Mutations in a nanobody designed against an anti-sigma-B factor antagonist

The target was the anti-sigma-B factor antagonist of Actinomadura rubteroloni: MMLTMAAPATDPDPRLDTTMRVAPGDGETMHLAVHGELDLATWAAFRDLLVSVADLWPRVVIDASGLTFCDARGLAALVAGAVRAERRGGRITLAHLRPNVAKVLRLAGLDRRFGLLAQGLRP

The starting binder was a nanobody of 117 residues: EVQLVESGGGLVQTGGSLRLSCTASGSILIFSSMGWYRQVPGTQYELVAGITSDGKTLYEDSVKGRFTISRDNAKNTLYLQMNSLKPEDTGMYYCAGRYRRTGKISWGQGTQVTVSS

A model of the two together, with the target as the first chain:
Amino acid sequence: MMLTMAAPATDPDPRLDTTMRVAPGDGETMHLAVHGELDLATWAAFRDLLVSVADLWPRVVIDASGLTFCDARGLAALVAGAVRAERRGGRITLAHLRPNVAKVLRLAGLDRRFGLLAQGLRP
Amino acid sequence: EVQLVESGGGLVQTGGSLRLSCTASGSILIFSSMGWYRQVPGTQYELVAGITSDGKTLYEDSVKGRFTISRDNAKNTLYLQMNSLKPEDTGMYYCAGRYRRTGKISWGQGTQVTVSS
């Protein structure tokens, strides 16, 4: 019997994990914690998640303390979510960005859209 | 104000199933979305599953494929079918609905789910 080596899955366990939490005293804000990399492999699933969260909650705060990498596709996912939230009268903000990711957002001109100036950037 | 009352919790062995119900005192069509939450350490609640008024669903990663949220508008009831239960699913489960007009959240009082090994 020949052993078959598994090929990389086309339906992979994503390198991006999320949790969604609310506080009882502030039931209008969804806190979305993100861990991992937002790139070619993960951007589409994250975009779809964020659009769905924006449909459920008027305010979304993305805790990006665990977001270690974000490229142009990752930025596109964030923008798609933000546009959806704005259409529904809501808002998505980013908190606790790591410096490398914050720089990517600033170079793309997205720092004001996500409220980075109103919050100190994490070093 | 619409009241939400959860039921269907209990003690179940690992691998078992439970169906939670959340019955509203009035029409659930006043909610733009409804969801099931479970308490985590501290003062926060983790979203387990959510459903919008147009039927879109959202699941926490750890329950995908095991839990199913649904609702019956005629019975004003939200459901959570919980299959393949694990000890880490143990906790107090709360139903909540977000009012369409105000965005405020109405919370139930919770039902306990305990999964033994």

Residues are numbered sequentially along each chain, not by an antibody convention. All structures and binding outcomes here were computed, and none was measured experimentally.

The site joined a target strand bearing Met20, Arg21 and Val22 to a helix bearing Val53, Asp55 and Leu56, followed by Trp57 and Pro58 in a loop. In the starting model, the binder's framework residues Tyr45 and Leu47 made backbone hydrogen bonds with the strand, while its Tyr37 lay against target Val22 and Trp57. From the binder's complementarity-determining regions (CDRs), Ser33, Thr52 and Leu58 gathered around target Leu56, and Arg98 and Ile105 met target Trp57.

1. When the binder was given Ser33→Gly, Gly50→Arg and Thr52→Ile, it was predicted to bind far less strongly than the starting design. Ser33 in CDR1 and Thr52 in CDR2 had both rested on target Leu56, which Gly50 only grazed. The variant could not be placed reliably on the target. A long, charged arginine may have been hard to accommodate beside that nonpolar leucine, but the trial did not separate the three mutations.

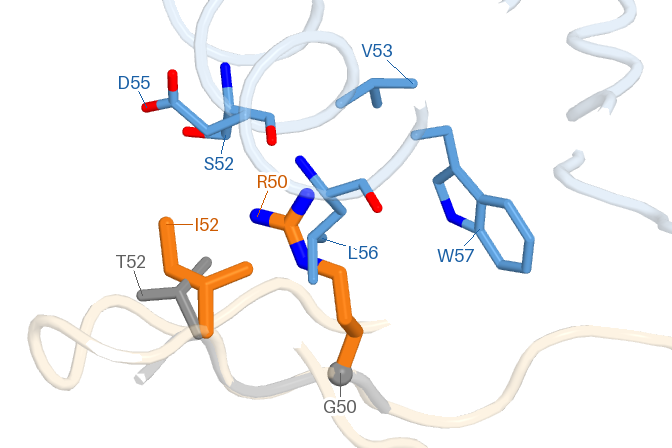
Gly50→Arg and Thr52→Ile near target Asp55, Leu56 and Trp57, with the variant laid onto the earlier pose, old side chains in gray, new ones in orange and target residues in blue. In every panel, a dashed line is a polar contact in that particular model; the text follows the consensus of the predictions, so the two can differ.

2. Binding was next examined for the Leu58→Gln and Arg98→Leu variant, and the computed result was a large loss relative to the start. Binder Leu58, in CDR2, had occupied a hydrophobic patch formed by target Met20, Val53 and Leu56. Arg98, in CDR3, had hydrogen-bonded to the backbone of target Leu56 and lain along Trp57 and Pro58. No dependable pose emerged. Either a polar amide in the patch or the removal of arginine's hydrogen-bonding group could have been responsible.

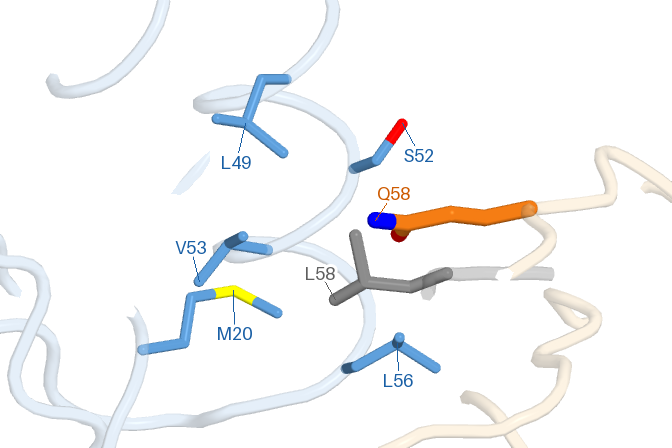
Leu58→Gln beside target Met20, Leu49, Val53 and Leu56.

3. With Leu58→Trp alone in place, the target was predicted to be engaged far worse than by the starting design. The leucine's fit against target Met20, Val53 and Leu56 gave way to a complex too uncertain to interpret. Because tryptophan is also hydrophobic, the result suggested that size and shape mattered here, and that the patch had no room for a broad, rigid ring system.

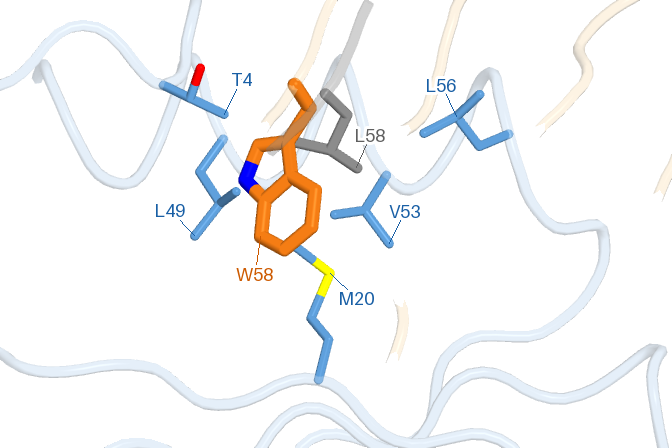
Leu58→Trp among target Met20, Leu49, Val53 and Leu56.

4. In comparison to the starting design, the binder carrying Arg98→Gly and Tyr99→His in CDR3 showed a large loss of predicted affinity. Its position on the target was left unresolved. Tyr99 had made no lasting contact, so the likelier cause was the loss of the arginine's hold on target Leu56, Trp57 and Pro58. Either mutation might also have altered the shape of the loop.

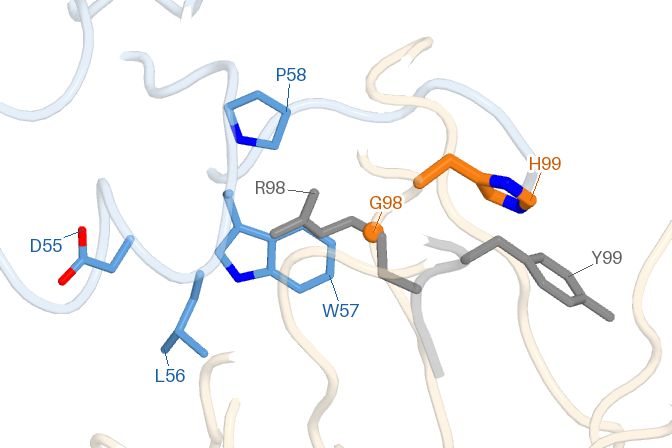
Arg98→Gly and Tyr99→His near target Leu56, Trp57 and Pro58.

5. The single mutation Thr52→Leu improved predicted affinity over the start. The threonine had touched target Asp55 and Leu56, and the longer leucine kept these contacts while reaching target Ser52, plausibly covering more of the helix. Binder Ser33 and Ser53 gained hydrogen bonds to target Asp55, and binder Lys56 no longer sat near the like charge of target Arg84, although binder Leu58 lost touch with target Met20. This variant became the best design so far.

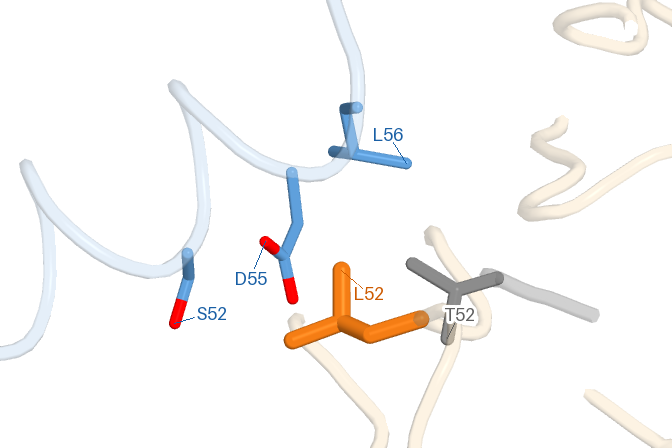
Thr52→Leu against target Ser52, Asp55 and Leu56.

6. When that design received Asp54→Glu and Ile105→Thr, it was expected to bind less strongly. Asp54 in CDR2 had made no persistent contact, whereas the longer glutamate brought its negative charge close to target Asp55. In CDR3, Ile105 had rested on target Glu28, Trp57 and Pro58, and the threonine held none of them steadily. Charge repulsion and lost packing were both plausible costs, and neither mutation was kept.

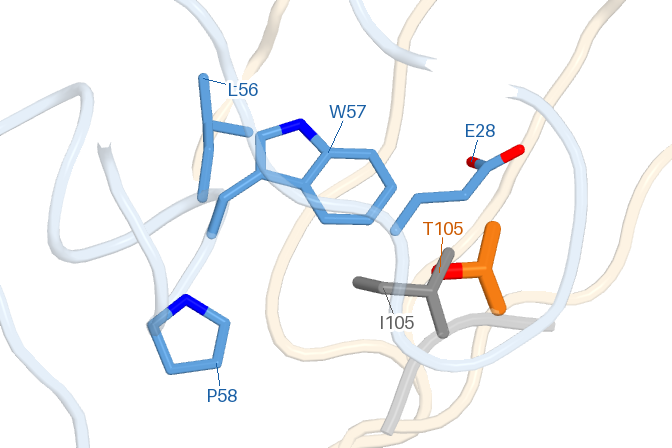
Ile105→Thr near target Glu28, Trp57 and Pro58.

7. Binding was then examined for Ile105→Thr by itself, and the result was a predicted loss relative to the best design so far. The smaller, more polar side chain retained target Trp57 but gave up Glu28 and Pro58. Binder Lys104 also parted from target Glu28, and binder Arg98 lost a hydrogen bond to the backbone of target Arg88. In this background, the threonine was therefore unfavorable even without Glu54, perhaps because it loosened the seating of CDR3.

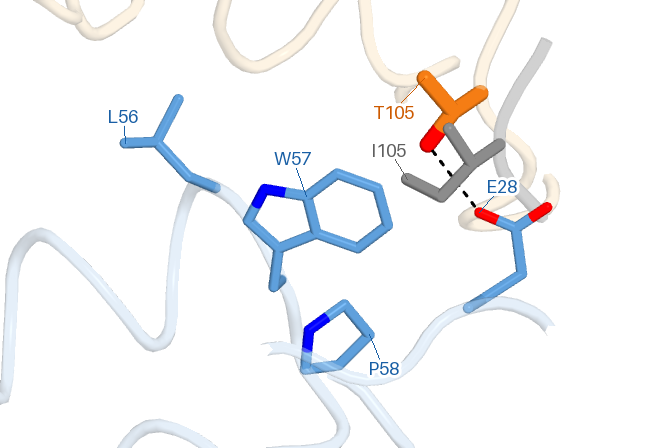
Ile105→Thr with target Glu28, Leu56, Trp57 and Pro58.

8. With Gly103→Arg and Ile105→Arg in CDR3, modelled engagement of the target was far worse than for the best design so far. Gly103 had only brushed target Pro58, and its replacement hydrogen-bonded to the backbone of target Arg88. Arg105 stayed on target Trp57, formed a salt bridge with Glu28 and bonded to the Leu56 backbone. These attractive contacts did not explain the loss. Binder Ser33 and Ser53, however, lost their bonds to target Asp55, which hinted that the added bulk had shifted the binder.

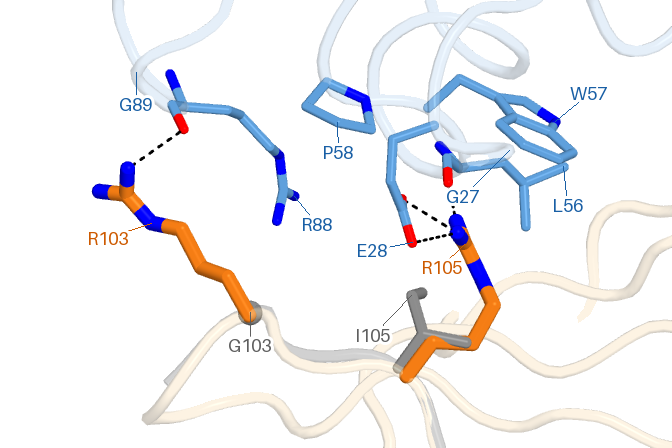
Gly103→Arg and Ile105→Arg near target Glu28, Trp57, Pro58 and Arg88, with the old binder laid onto the new pose.

9. In comparison to the best design so far, the binder carrying Ile51→Met and Lys104→His showed essentially no change in computed affinity. Binder position 51, in CDR2, only skimmed target Leu56 with either side chain. His104 lay against target Glu28 as the lysine had, and added a hydrogen bond to it. Polar contacts must compete with water, which may be why this brought no evident benefit. The mutations were not carried forward.

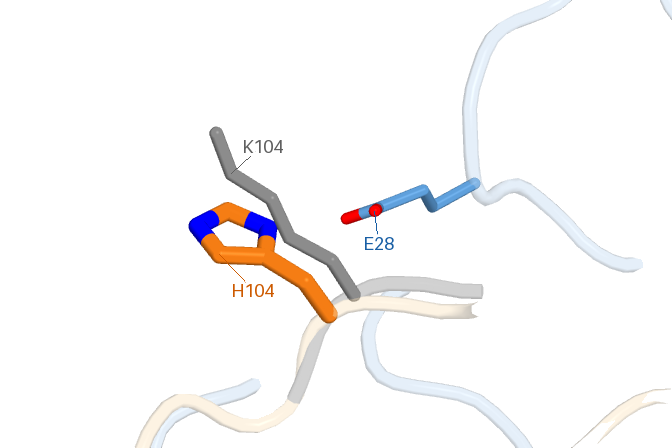
Lys104→His beside target Glu28.

10. The mutation Gly103→Phe greatly weakened predicted affinity relative to the best design so far. Where glycine had scarcely reached target Pro58, the ring lay against Pro58, Arg88 and Gly89, but the bonds from binder Ser33 and Ser53 to target Asp55 disappeared again. Together with trial 8, this suggested that CDR3 needed either the small size of glycine or the backbone conformations that it permits.

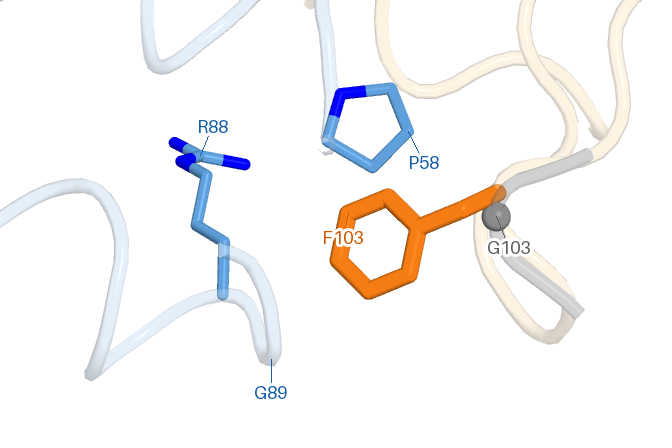
Gly103→Phe against target Pro58, Arg88 and Gly89.

11. When the binder was given Ser53→Gly and Lys104→Arg, it was predicted to bind about as strongly as the best design so far. Removing the CDR2 serine's side chain abolished its hydrogen bonds to target Asp55 and Arg88, while Arg104 added a salt bridge to the existing contact with target Glu28. The effects may have cancelled, or both may have been small. The design from trial 5 was retained.

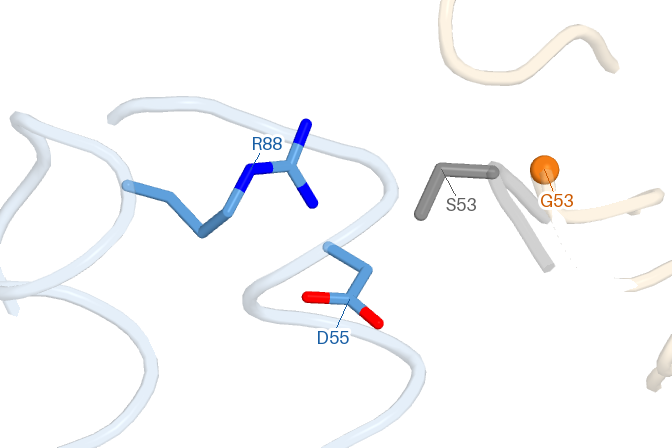
Ser53→Gly near target Asp55 and Arg88.

12. Binding was examined for the Ser33→Val and Ser53→Asn variant, and the prediction was a large loss against the best design so far. Binder Ser33 had sat on target Leu56 and bonded to the Asp55 backbone, while binder Ser53 had bonded to target Asp55 and Arg88. The variant yielded no trustworthy pose. Since Ser53 had been dispensable in trial 11, suspicion fell on the branched valine, which lacks a hydroxyl, although the larger asparagine could not be excluded.

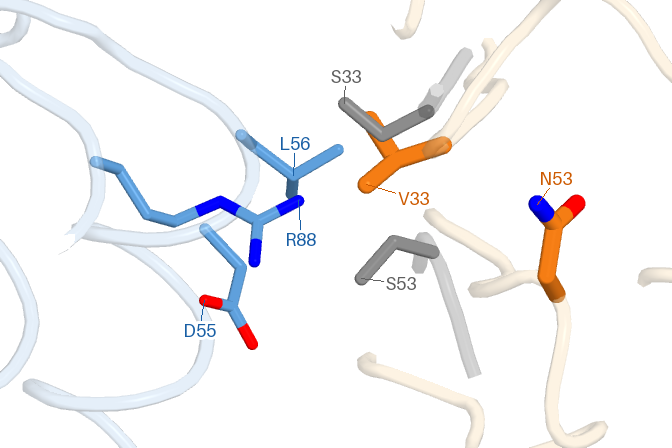
Ser33→Val and Ser53→Asn near target Asp55, Leu56 and Arg88.

13. With Leu52→Thr, Lys104→Arg and Ile105→Thr in place, the target was predicted to be engaged better than by the best design so far. The restored Thr52 touched only target Asp55, and Arg104 hardly reached target Glu28. Thr105 hydrogen-bonded to that glutamate while resting on target Trp57. Binder Ser33 moved its hydrogen bond from the backbone of target Asp55 to that of Leu56, and binder Glu46 and Leu47 gained contact with target Arg21 and Met30, respectively. Both threonines had been the poorer choice when compared singly, so the mutations appeared to depend on one another, perhaps through a different seating of the binder. All three were carried forward.

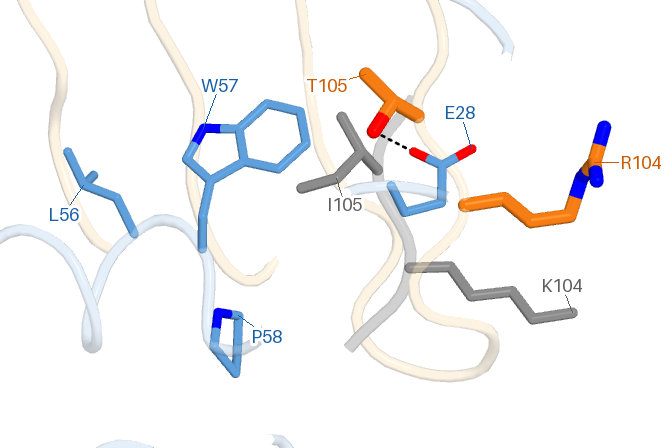
Ile105→Thr and Lys104→Arg near target Glu28, Trp57 and Pro58.

14. In comparison to this new design, the binder carrying Ser32→Ala and Thr105→Ala showed a gain in predicted affinity. Binder position 32, in CDR1, had no stable target contact before or after. Ala105 remained on target Trp57 and gave up the hydrogen bond to Glu28, which was evidently not essential. A small nonpolar group may have suited the tryptophan, or Ala32 may have acted through loop shape, but the contacts did not settle the question. Both mutations were kept.

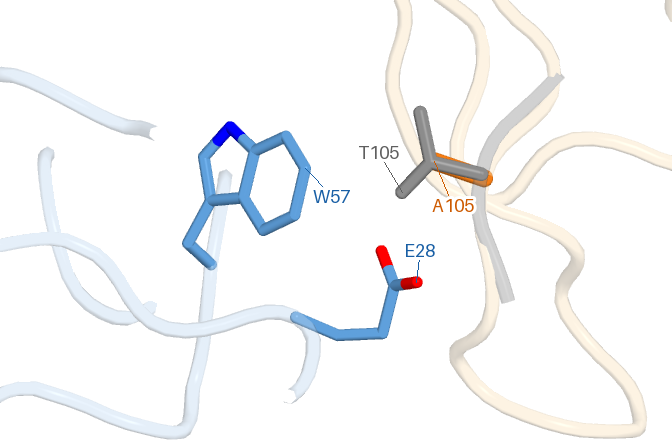
Thr105→Ala beside target Glu28 and Trp57.

15. The reversion Arg104→Lys left modelled affinity about level with the best design so far. Lysine rested against target Glu28, which arginine had only grazed. As in trials 9 and 11, closer contact between this position and the glutamate brought no clear advantage, and Arg104 stayed.

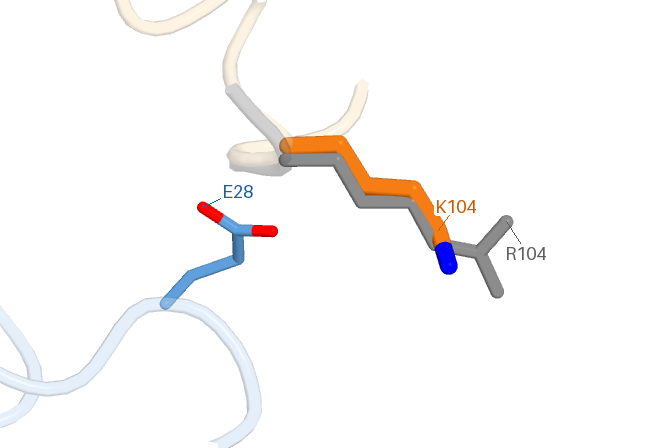
Arg104→Lys beside target Glu28.

16. When the binder received Tyr99→Asp and Ala105→Leu, it was expected to bind far less strongly than the best design so far. Leu105 lay against target Gly27 instead of Trp57. That tryptophan also lost its hydrogen bond with binder Tyr37 and its contact with binder Trp107, so the larger side chain may have disturbed the packing around it. Binder position 99 made no steady contact in either form, but replacing its ring with a charge could have reshaped CDR3.

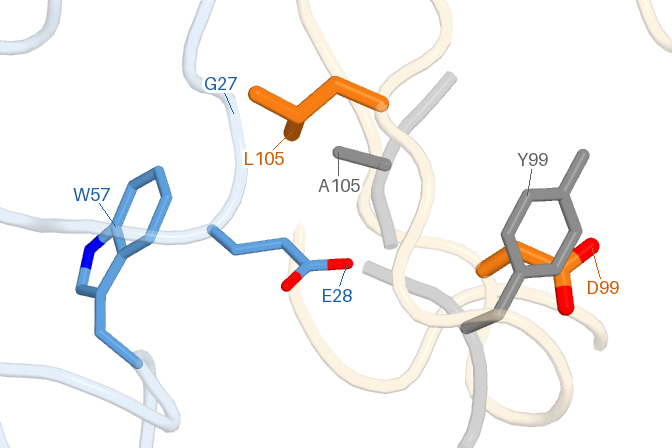
Ala105→Leu and Tyr99→Asp with target Gly27, Glu28 and Trp57.

17. Binding was examined for Ser33→Tyr, and the computed result was a large loss relative to the best design so far. The tyrosine touched target Leu56 and Trp57 but lacked the serine's hydrogen bond to the Leu56 backbone. Binder Tyr37 lost its hold on target Trp57, and binder Thr52 left target Asp55. The ring seemed to make room for itself at its neighbors' expense.

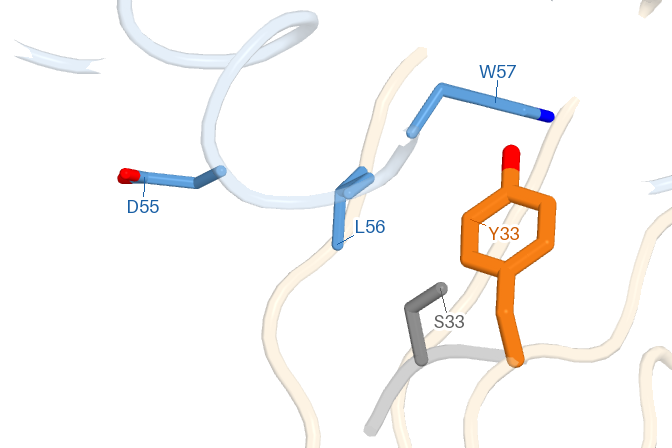
Ser33→Tyr near target Asp55, Leu56 and Trp57.

The best design overall came from trial 14 and was predicted to bind far better than the start. Its net mutations were Ser32→Ala, Lys104→Arg and Ile105→Ala: EVQLVESGGGLVQTGGSLRLSCTASGSILIFASMGWYRQVPGTQYELVAGITSDGKTLYEDSVKGRFTISRDNAKNTLYLQMNSLKPEDTGMYYCAGRYRRTGRASWGQGTQVTVSS

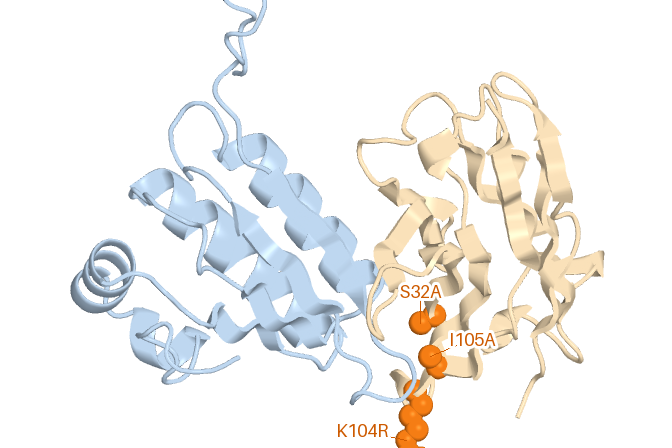
The final complex, with the target in pale blue, the binder in pale orange and the side chains that differ from the start as orange spheres.

The predictions favored a binder that paired with the target strand through the backbones of Tyr45 and Leu47, and covered target Val22 and Trp57 with the aromatic Tyr37 and Trp107, although these framework positions were never varied. Around target Leu56, they favored a small hydrogen-bonding serine at binder position 33, a medium aliphatic leucine at 58 and an arginine at 98, the last tested only alongside other mutations. Binder positions 52 and 105 depended on context, with threonine and alanine in the best combination, while 104 tolerated lysine, arginine or histidine. The predictions argued against bulky residues at binder positions 33, 58 and 103 and, less certainly, against arginine at 50, leucine at 105 or a negative charge reaching toward target Asp55. Preserving the fit around target Leu56 and Trp57 appeared to matter more than adding contacts at the edge of the site.